User: The target is a Pseudonocardia (S)-ureidoglycine aminohydrolase cupin domain-containing protein, possibly just one domain.

Target: MSQLLGNAFSAELDWKPKTPTLRTGARYLDSLTADTAVDVWGAEVGEYEGVTADEIFVVLEGKAEVTFHRTGETIVIGPGDIVRLFAGDTDTWRTIETIRKVSFYVPPVESGS

Starting minibinder: MLDYSKYSEEDREKFIDFLRRKLWRVYRYVKFIYFTSDEKERKKAEEKLEKALEELEKDEELKELLKNPALAELYYQYMDLLFNNP

Folding the sequences together gives this model.
């Protein structure tokens, strides 16, 4: 089994409806049962809501506004931006230009529980 | 989804702690099942999700958490959004 998981820029995503008018896409690059996980994710232009996990992502392409419901903060993200998401939140994404990002999930390893 | 400002810091922390310890695998399985085009892998993930949900139904910590109306609201809305809009 290779230690090369994939390429964040060229990975082909499985695109699925998020709303009647837009899709989001994903490619899972690591084991489903691993304590850490990595995927490449994309979102078409449009607005939608989602739930969050403990995640750090790097935007590779596109532009979006993201509003975090726990704090009410809105950020604008584009290529090179690094964002931390927290488990237990929800957010609203307004994708302005089709997003591609690589995501690393940061599970509660420190708790040991 | 609910604005967290209506919940005490204690309730939010308790929900988030529960989610991290008990719902992380559910989150991953739901997302993977929705996106994967590999039928064999989807079926394996569906079996894992089913088992995780069965364990959740019996979880005494969840039963206790749900006695608090605020935590129950957070839990059900989180689960509803996760399952209905992965």
């Amino acid at each position: 089994m290779s230690q090369l998981l994939g390429n964040a820029f060229s990975a082909e995503l499985d695109w699925k409806p998020k709303t009647p008018t837009l899709r989001t896409g994903a490619r899972y690059l690591d084991s489903l049962t691993a304590d850490t996980a990595v995927d490449v994710w994309g979102a078409e232009v449009g607005e939608y809501e989602g739930v969050t996990a403990d995640e750090i992502f790097v935007v590779l392409e596109g532009k979006a506004e993201v509003t975090f419901h726990r704090t009410g903060e809105t950020i604008v993200i584009g290529p090179g931006d690094i964002v931390r998401l927290f488990a237990g939140d929800t957010d609203t994404w307004r994708t302005i230009e089709t997003i591609r990002k690589v995501s690393f999930y940061v599970p509660p390893v420190e708790s040991g529980s | 989804m609910l604005d967290y400002s209506k919940y005490s810091e204690e309730d939010r922390e308790k929900f988030i702690d529960f989610l991290r310890r008990k719902l992380w695998r559910v989150y991953r399985y739901v997302k993977f099942i929705y996106f994967t085009s590999d039928e064999k892998e989807r079926k394996k993930a569906e079996e894992k999700l089913e088992k995780a949900l069965e364990e959740l139904e019996k979880d005494e910590e969840l039963k206790e958490l749900l006695k608090n109306p605020a935590l129950a609201e957070l839990y059900y809305q989180y689960m509803d959004l996760l399952f209905n809009n992965p």

Advisor: All effects on binding are predictions, drawn from computed structures rather than measurements.

User: What does Y4K+R25I do to the binder?

Advisor: Y4 rests on target R70 and hydrogen-bonds to the G88 backbone, while R25 forms a salt bridge with target D35. Predicted binding is essentially unchanged, so the starting sequence remains the working design. K4 only grazes R70 and I25 has no stable contact, suggesting that both original interactions are dispensable.

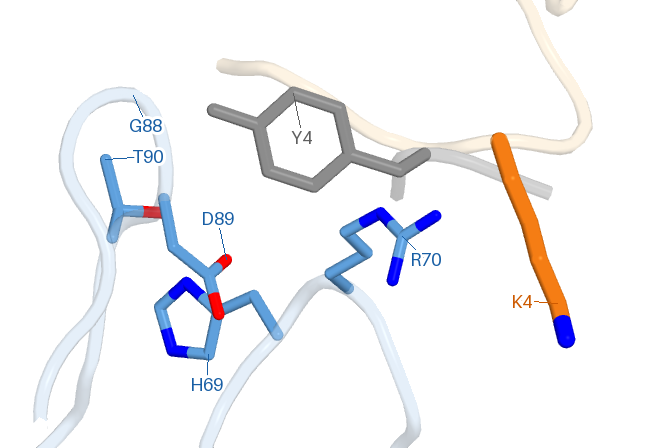
Y4K near target R70 and G88, with the old side chain gray, the new one orange and target residues blue. These views use one predicted model apiece and draw its polar contacts as dashes; only those that persist from model to model count as bonds in the text.

User: What about F15E+R28L+L82F+N85S?

Advisor: F15 and L82 make little contact. R28 hydrogen-bonds to the target backbone at L32 and A34, and N85 at E49. Predicted binding is far weaker. Those bonds disappear, although L28 meets target L32 and Y105, and F82 meets V51. The lost polar contacts may matter, but no mutation is isolated.

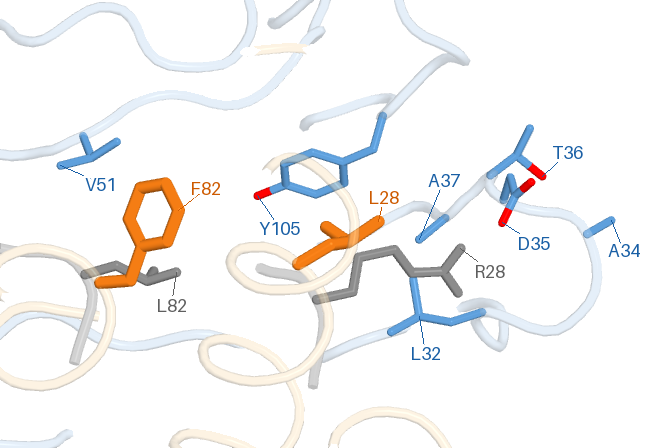
R28L+L82F with target L32, A34, V51 and Y105.

User: And I16D+R25K+R28W?

Advisor: I16 skims target A87 and G88, R25 pairs with D35, and R28 bonds to the target backbone. This is a poorer predicted binder. D16 gains a salt bridge to target R70, K25 disengages, and W28 lies against target L32, A37 and Y105. Aromatic packing seems a poor substitute for arginine's hydrogen bonds.

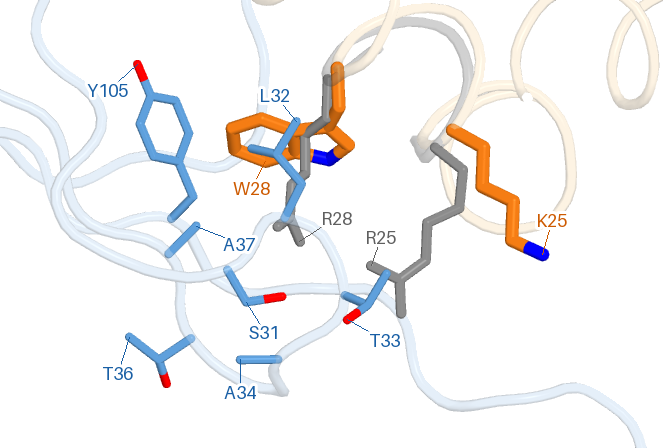
R28W+R25K beside target L32, A34, A37 and Y105.

User: How does L19A+R25E+Y29F+K31L fare?

Advisor: L19 touches target A87 and G88, R25 pairs with D35, Y29 touches L32, and K31 sits near the target's like-charged K18. Predicted binding stays level. A19 retains A87, F29 retains L32, E25 loses the bridge, and L31 brushes target Y28. Relieved repulsion could offset small losses. The working design stays.

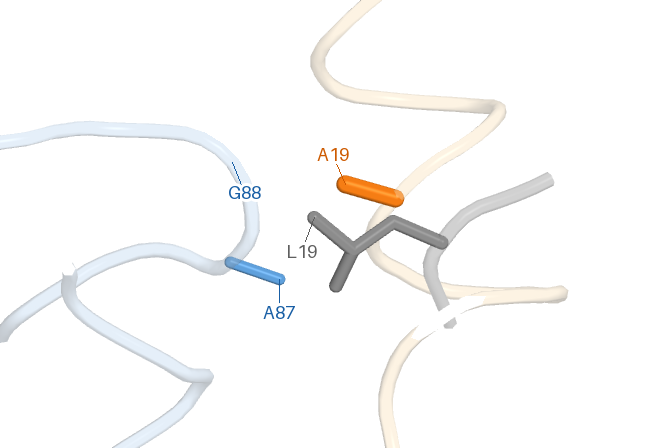
L19A beside target A87 and G88.

User: What happens with M1Y+Y4H+L19M+L81W?

Advisor: M1 contacts target H69 and T90, Y4 and L19 share target G88, and L81 meets V51. Predicted binding is weaker. M19 keeps leucine's contacts and W81 spreads across more of the target, but Y1 loses T90 and H4 loses the G88 bond. Since Y4K also loses that bond, the bulk at 1 or 81 is perhaps more suspect.

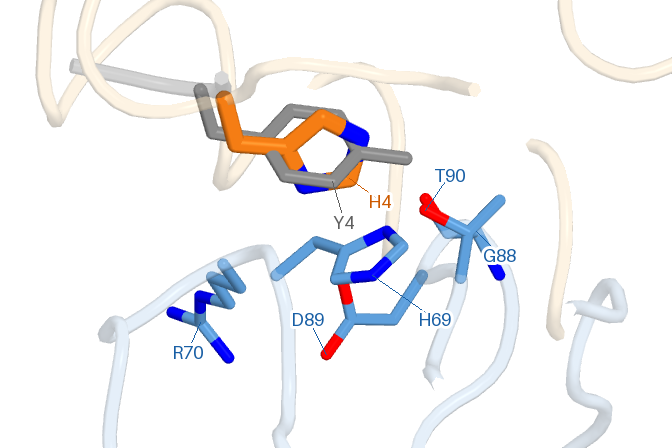
Y4H near target H69, R70 and G88.

User: What does the Y34Q+Y78K+P86A trial show?

Advisor: Y34 lies along target K16 and bonds to the P17 backbone, Y78 covers target V51, and P86's backbone bonds to K18. The result is a poorer predicted binder. The binder shifts and these contacts vanish, though Q34 keeps a backbone bond to K16 and K78 bonds to target G88. Losing the aromatic packing is a plausible cause.

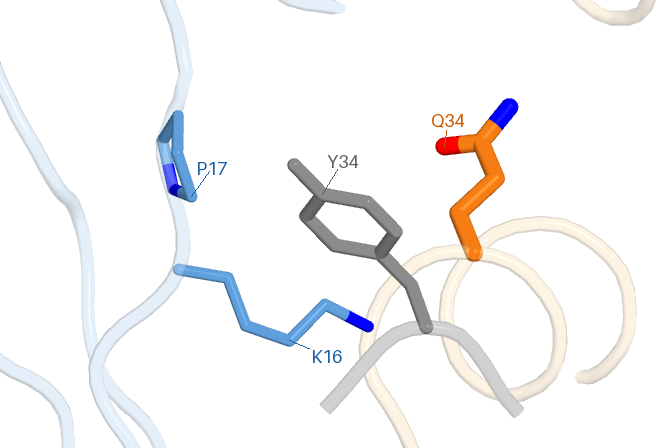
Y34Q beside target K16 and P17.

User: And Y4L+F35V?

Advisor: Y4 contacts target R70 and G88, while F35 nestles among target K16, T24, G25, A26 and Y28. Predicted binding is much weaker. L4 makes only glancing contact, and V35 reaches just A26 and Y28. Because position 4 tolerates lysine, the likelier problem is that valine cannot fill the ring's space.

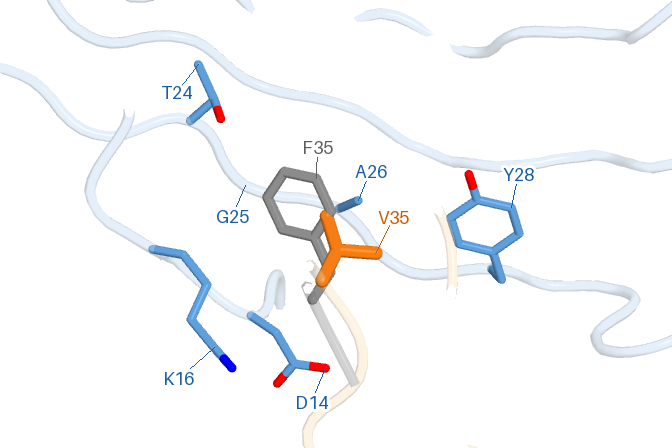
F35V among target K16, T24, G25, A26 and Y28.

User: How about Y4W+Y78V?

Advisor: Y4 sits by target R70 and G88, and Y78 against V51. This makes a poorer predicted binder. W4 touches target H69, R70, G88 and D89, and V78 still reaches V51, while binder S37 loses its bond to target D14. The contacts offer no clear explanation.

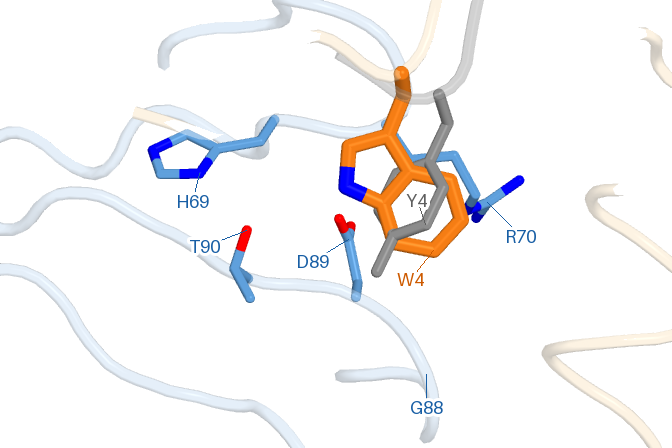
Y4W with target H69, R70, G88 and D89.

User: What comes of W24M+R25W?

Advisor: W24 leans on target Y105, and R25 pairs with D35. Predicted binding is stronger, and this becomes the working design. M24 settles against target A53 and A87, binder Y27 gains target Y105, and W25 has no consistent partner. Flexible methionine may let the helix seat more snugly, although the two mutations are not separated.

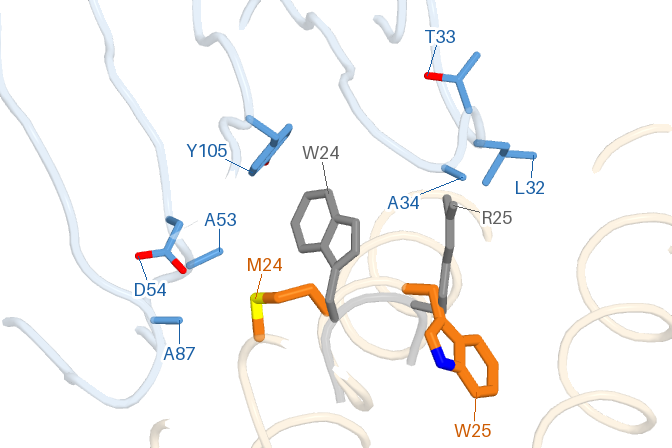
W24M+R25W near target T33, A53, A87 and Y105.

User: From there, what does L19Y+F32L+Y34Q do?

Advisor: L19 contacts target A87 and G88, F32 contacts target Y28 and L32, and Y34 contacts target K16 and P17. This is a far poorer predicted binder. No reliable bound arrangement emerges, so new contacts are unknown. Y34Q appears in another weakened design, hinting that its ring matters.

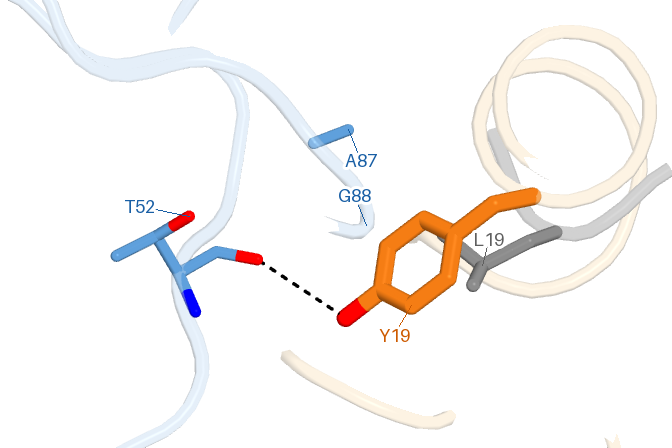
L19Y with target T52, A87 and G88.

User: And K31L+F32M+F35Q+S37K?

Advisor: K31 is near target K18, F32 touches target Y28 and L32, F35 covers the strand around G25, and S37 bonds to target D14. Predicted binding is far weaker. L31 bonds through its backbone to target Y28, M32 keeps both partners, and Q35 and K37 form several hydrogen bonds. These probably cannot repay the cost of replacing a nestled hydrophobic ring with a polar amide.

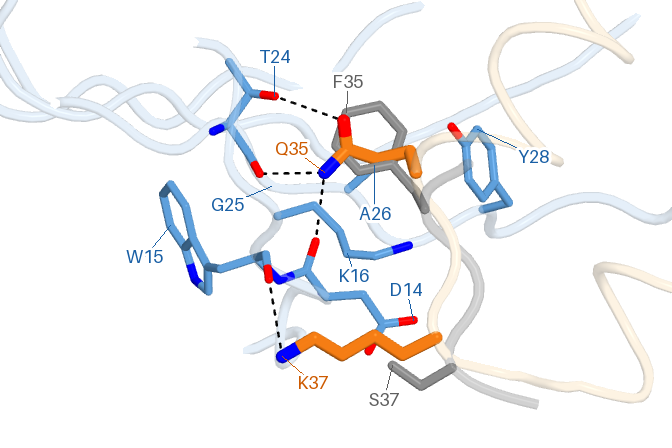
F35Q+S37K among target D14, W15, K16, T24 and Y28.

User: What about Y4L+F32M+L82I?

Advisor: Y4 bonds to target G88, F32 touches target Y28 and L32, and L82 has no lasting contact. Predicted binding is about the same, so nothing carries forward. M32 adds target S31, while L4 and I82 only graze the surface. Tolerance of Y4L and F32M here strengthens the case that replacing F35 drives the losses in their earlier trials.

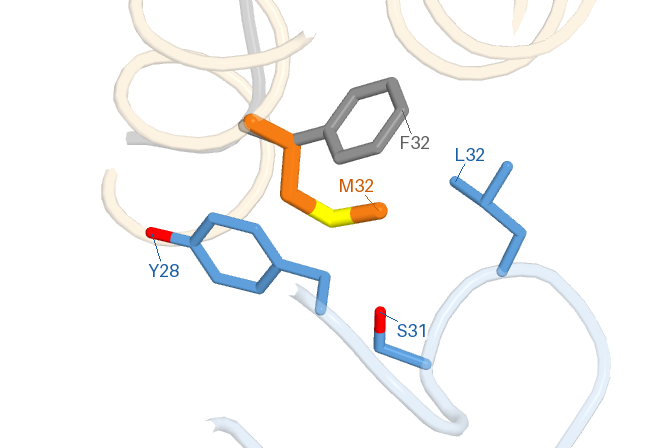
F32M beside target Y28, S31 and L32.

User: How does L2F+R20E turn out?

Advisor: L2 touches target T90, while R20 forms a salt bridge with target D54 and rests on P108. It is a much poorer predicted binder. F2 keeps T90, but E20 puts negative charge beside D54 and the binder moves. Turning attraction into repulsion is the likely cause.

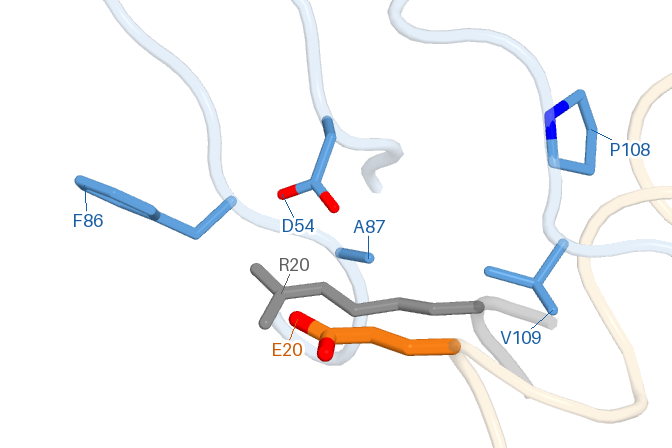
R20E near target D54, A87 and P108.

User: And L19F+R28Y?

Advisor: L19 meets target A87 and G88; R28 bonds to the target's A34 backbone and touches Y105. Predicted binding is weaker. The binder repositions, with F19 adding target A53 and the new tyrosine contacting target L32, Y105 and P108. Again, extra packing apparently fails to replace arginine's backbone bonding.

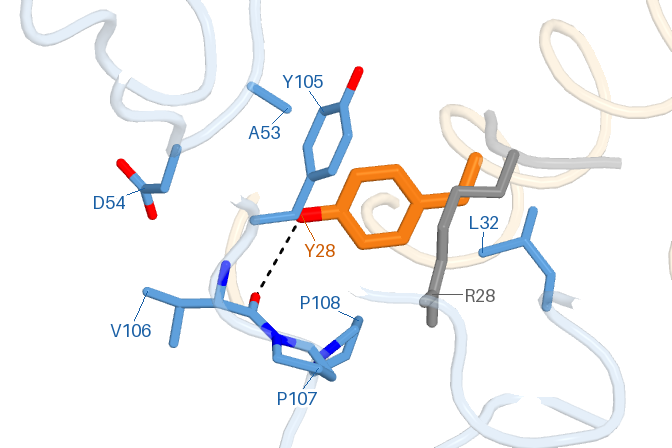
R28Y with target L32, Y105 and P108.

User: What does M1Y+R20M+Y29T+S37T give?

Advisor: On the target, M1 touches E49, H69 and T90, R20 pairs with D54, Y29 meets L32, and S37 bonds to D14. Predicted binding is far weaker. Y1, M20 and T29 scarcely reach the target, and T37 touches D14 without bonding. This fits a need for arginine at 20, though several losses coincide.

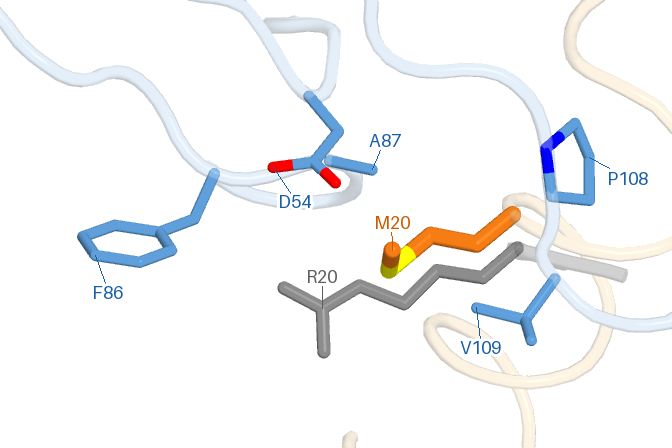
R20M near target D54, A87 and P108.

User: What happens with I16Q+L19M+S37N+E47K?

Advisor: I16 brushes target A87, L19 covers A87 and G88, S37 bonds to target D14, and E47 has no regular partner. This is a better predicted binder and becomes the working design. The binder shifts, and N37 bonds to both target D14 and K16. M19 preserves the packing, while Q16 and K47 make little or no contact. The amide's additional bond may help, but no mutation earns sole credit.

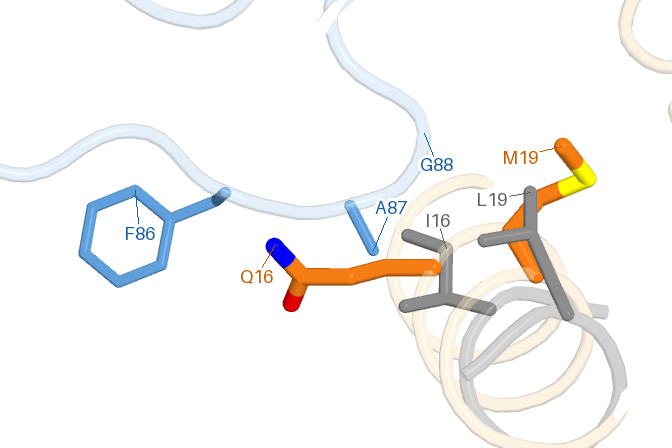
L19M+I16Q beside target F86, A87 and G88.

User: On that background, what about Y4F+R12I+K48L?

Advisor: Y4 touches target H69 and R70 and bonds to G88, R12 lies against the positive R70, and K48 skims target T33. Predicted binding is stronger, so the working design takes all three. F4 contacts H69, R70 and D89, I12 meets R70 without repulsion, and L48 covers target L32 and T33. Binder Q16 now bonds to R70 and the G88 backbone. Charge relief and added nonpolar packing probably both contribute.

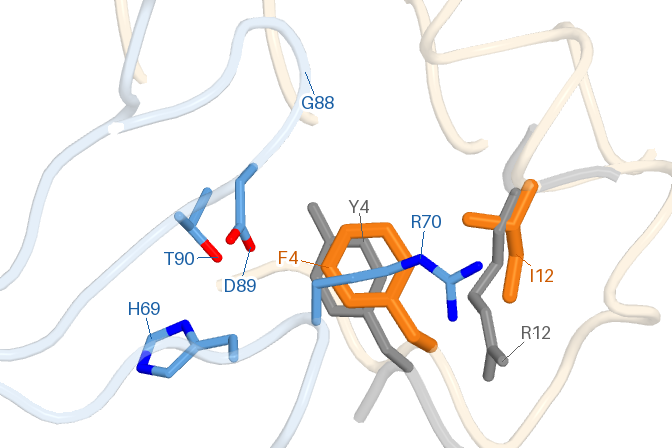
Y4F+R12I near target H69, R70 and D89.

User: And Q16F+K31R+N37H+L81I?

Advisor: Q16 bonds to target R70 and G88, K31 neighbors K18, N37 bonds to target D14 and K16, and L81 touches V51. Predicted binding holds steady, and the working design stays. F16 lies across target R70, A87, G88 and D89, R31 makes faint contact, H37 keeps the D14 bond, and I81 keeps V51. New packing may balance the lost bonds.

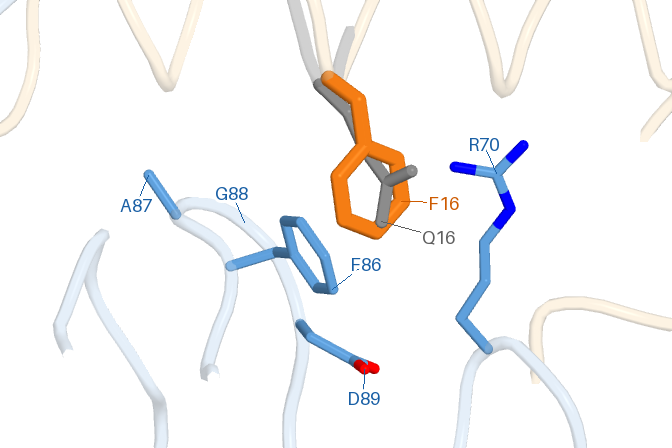
Q16F among target R70, A87, G88 and D89.

User: How does F15Y+F32V fare?

Advisor: F15 touches target G88, and F32 touches target Y28 and L32. It is a comparable predicted binder and is not carried forward. Y15 adds a bond to the G88 backbone as binder Q16 loses its own, possibly an even trade. V32 keeps both partners, suggesting that this position needs no ring.

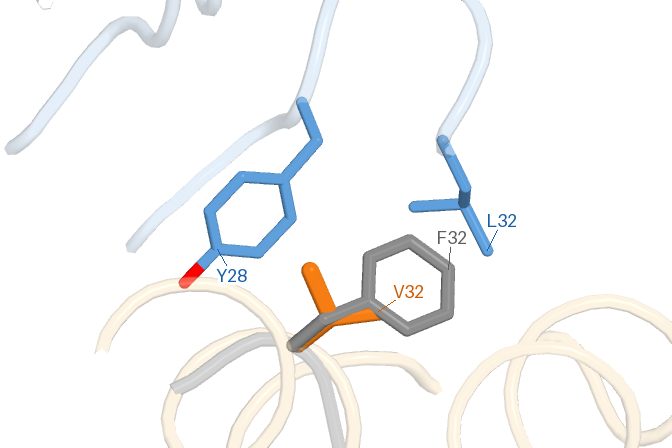
F32V beside target Y28 and L32.

User: Which design is best overall, and what does this target want?

Advisor: The best carries Y4F+R12I+I16Q+L19M+W24M+R25W+S37N+E47K+K48L. It is a far better predicted binder than the start, with a confidently modelled interface.

Final design: MLDFSKYSEEDIEKFQDFMRRKLMWVYRYVKFIYFTNDEKERKKAEKLLEKALEELEKDEELKELLKNPALAELYYQYMDLLFNNP

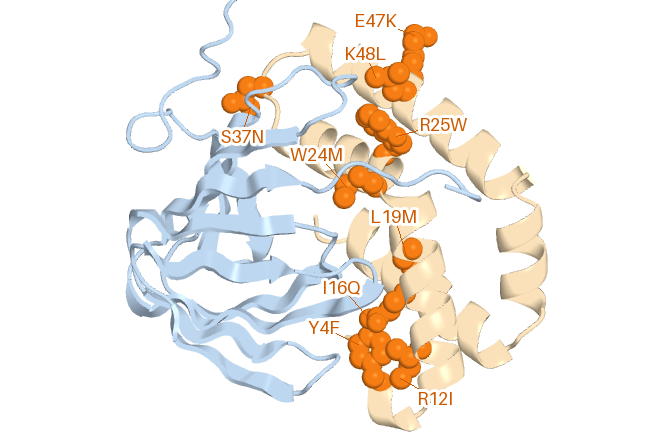
The final complex, with the target pale blue, the binder pale orange and side chains differing from the start as orange spheres.

The predictions favor a first helix that keeps F35 against the target strand around G25, R20 beside target D54, and R28 bonding to the target backbone at A34. Y34 along target K16, and Y78 over target V51, also appear worth keeping. These roles are inferred from combined mutations.

Around those anchors, they favor methionine at binder position 24, an uncharged residue at 12 facing target R70, leucine at 48 against target L32 and T33, and a hydrogen-bonding side chain at 37 near target D14. Binder positions 4, 25 and 31 accept varied chemistry, and 32 accepts several hydrophobic side chains.

They disfavor small or polar residues at 35, acidic or neutral replacements at 20, and hydrophobic or aromatic replacements at 28. Added bulk alone is unreliable: designs with rings at 19 or tryptophan at 4 or 81 all have weaker predicted binding, even where those side chains touch more of the target.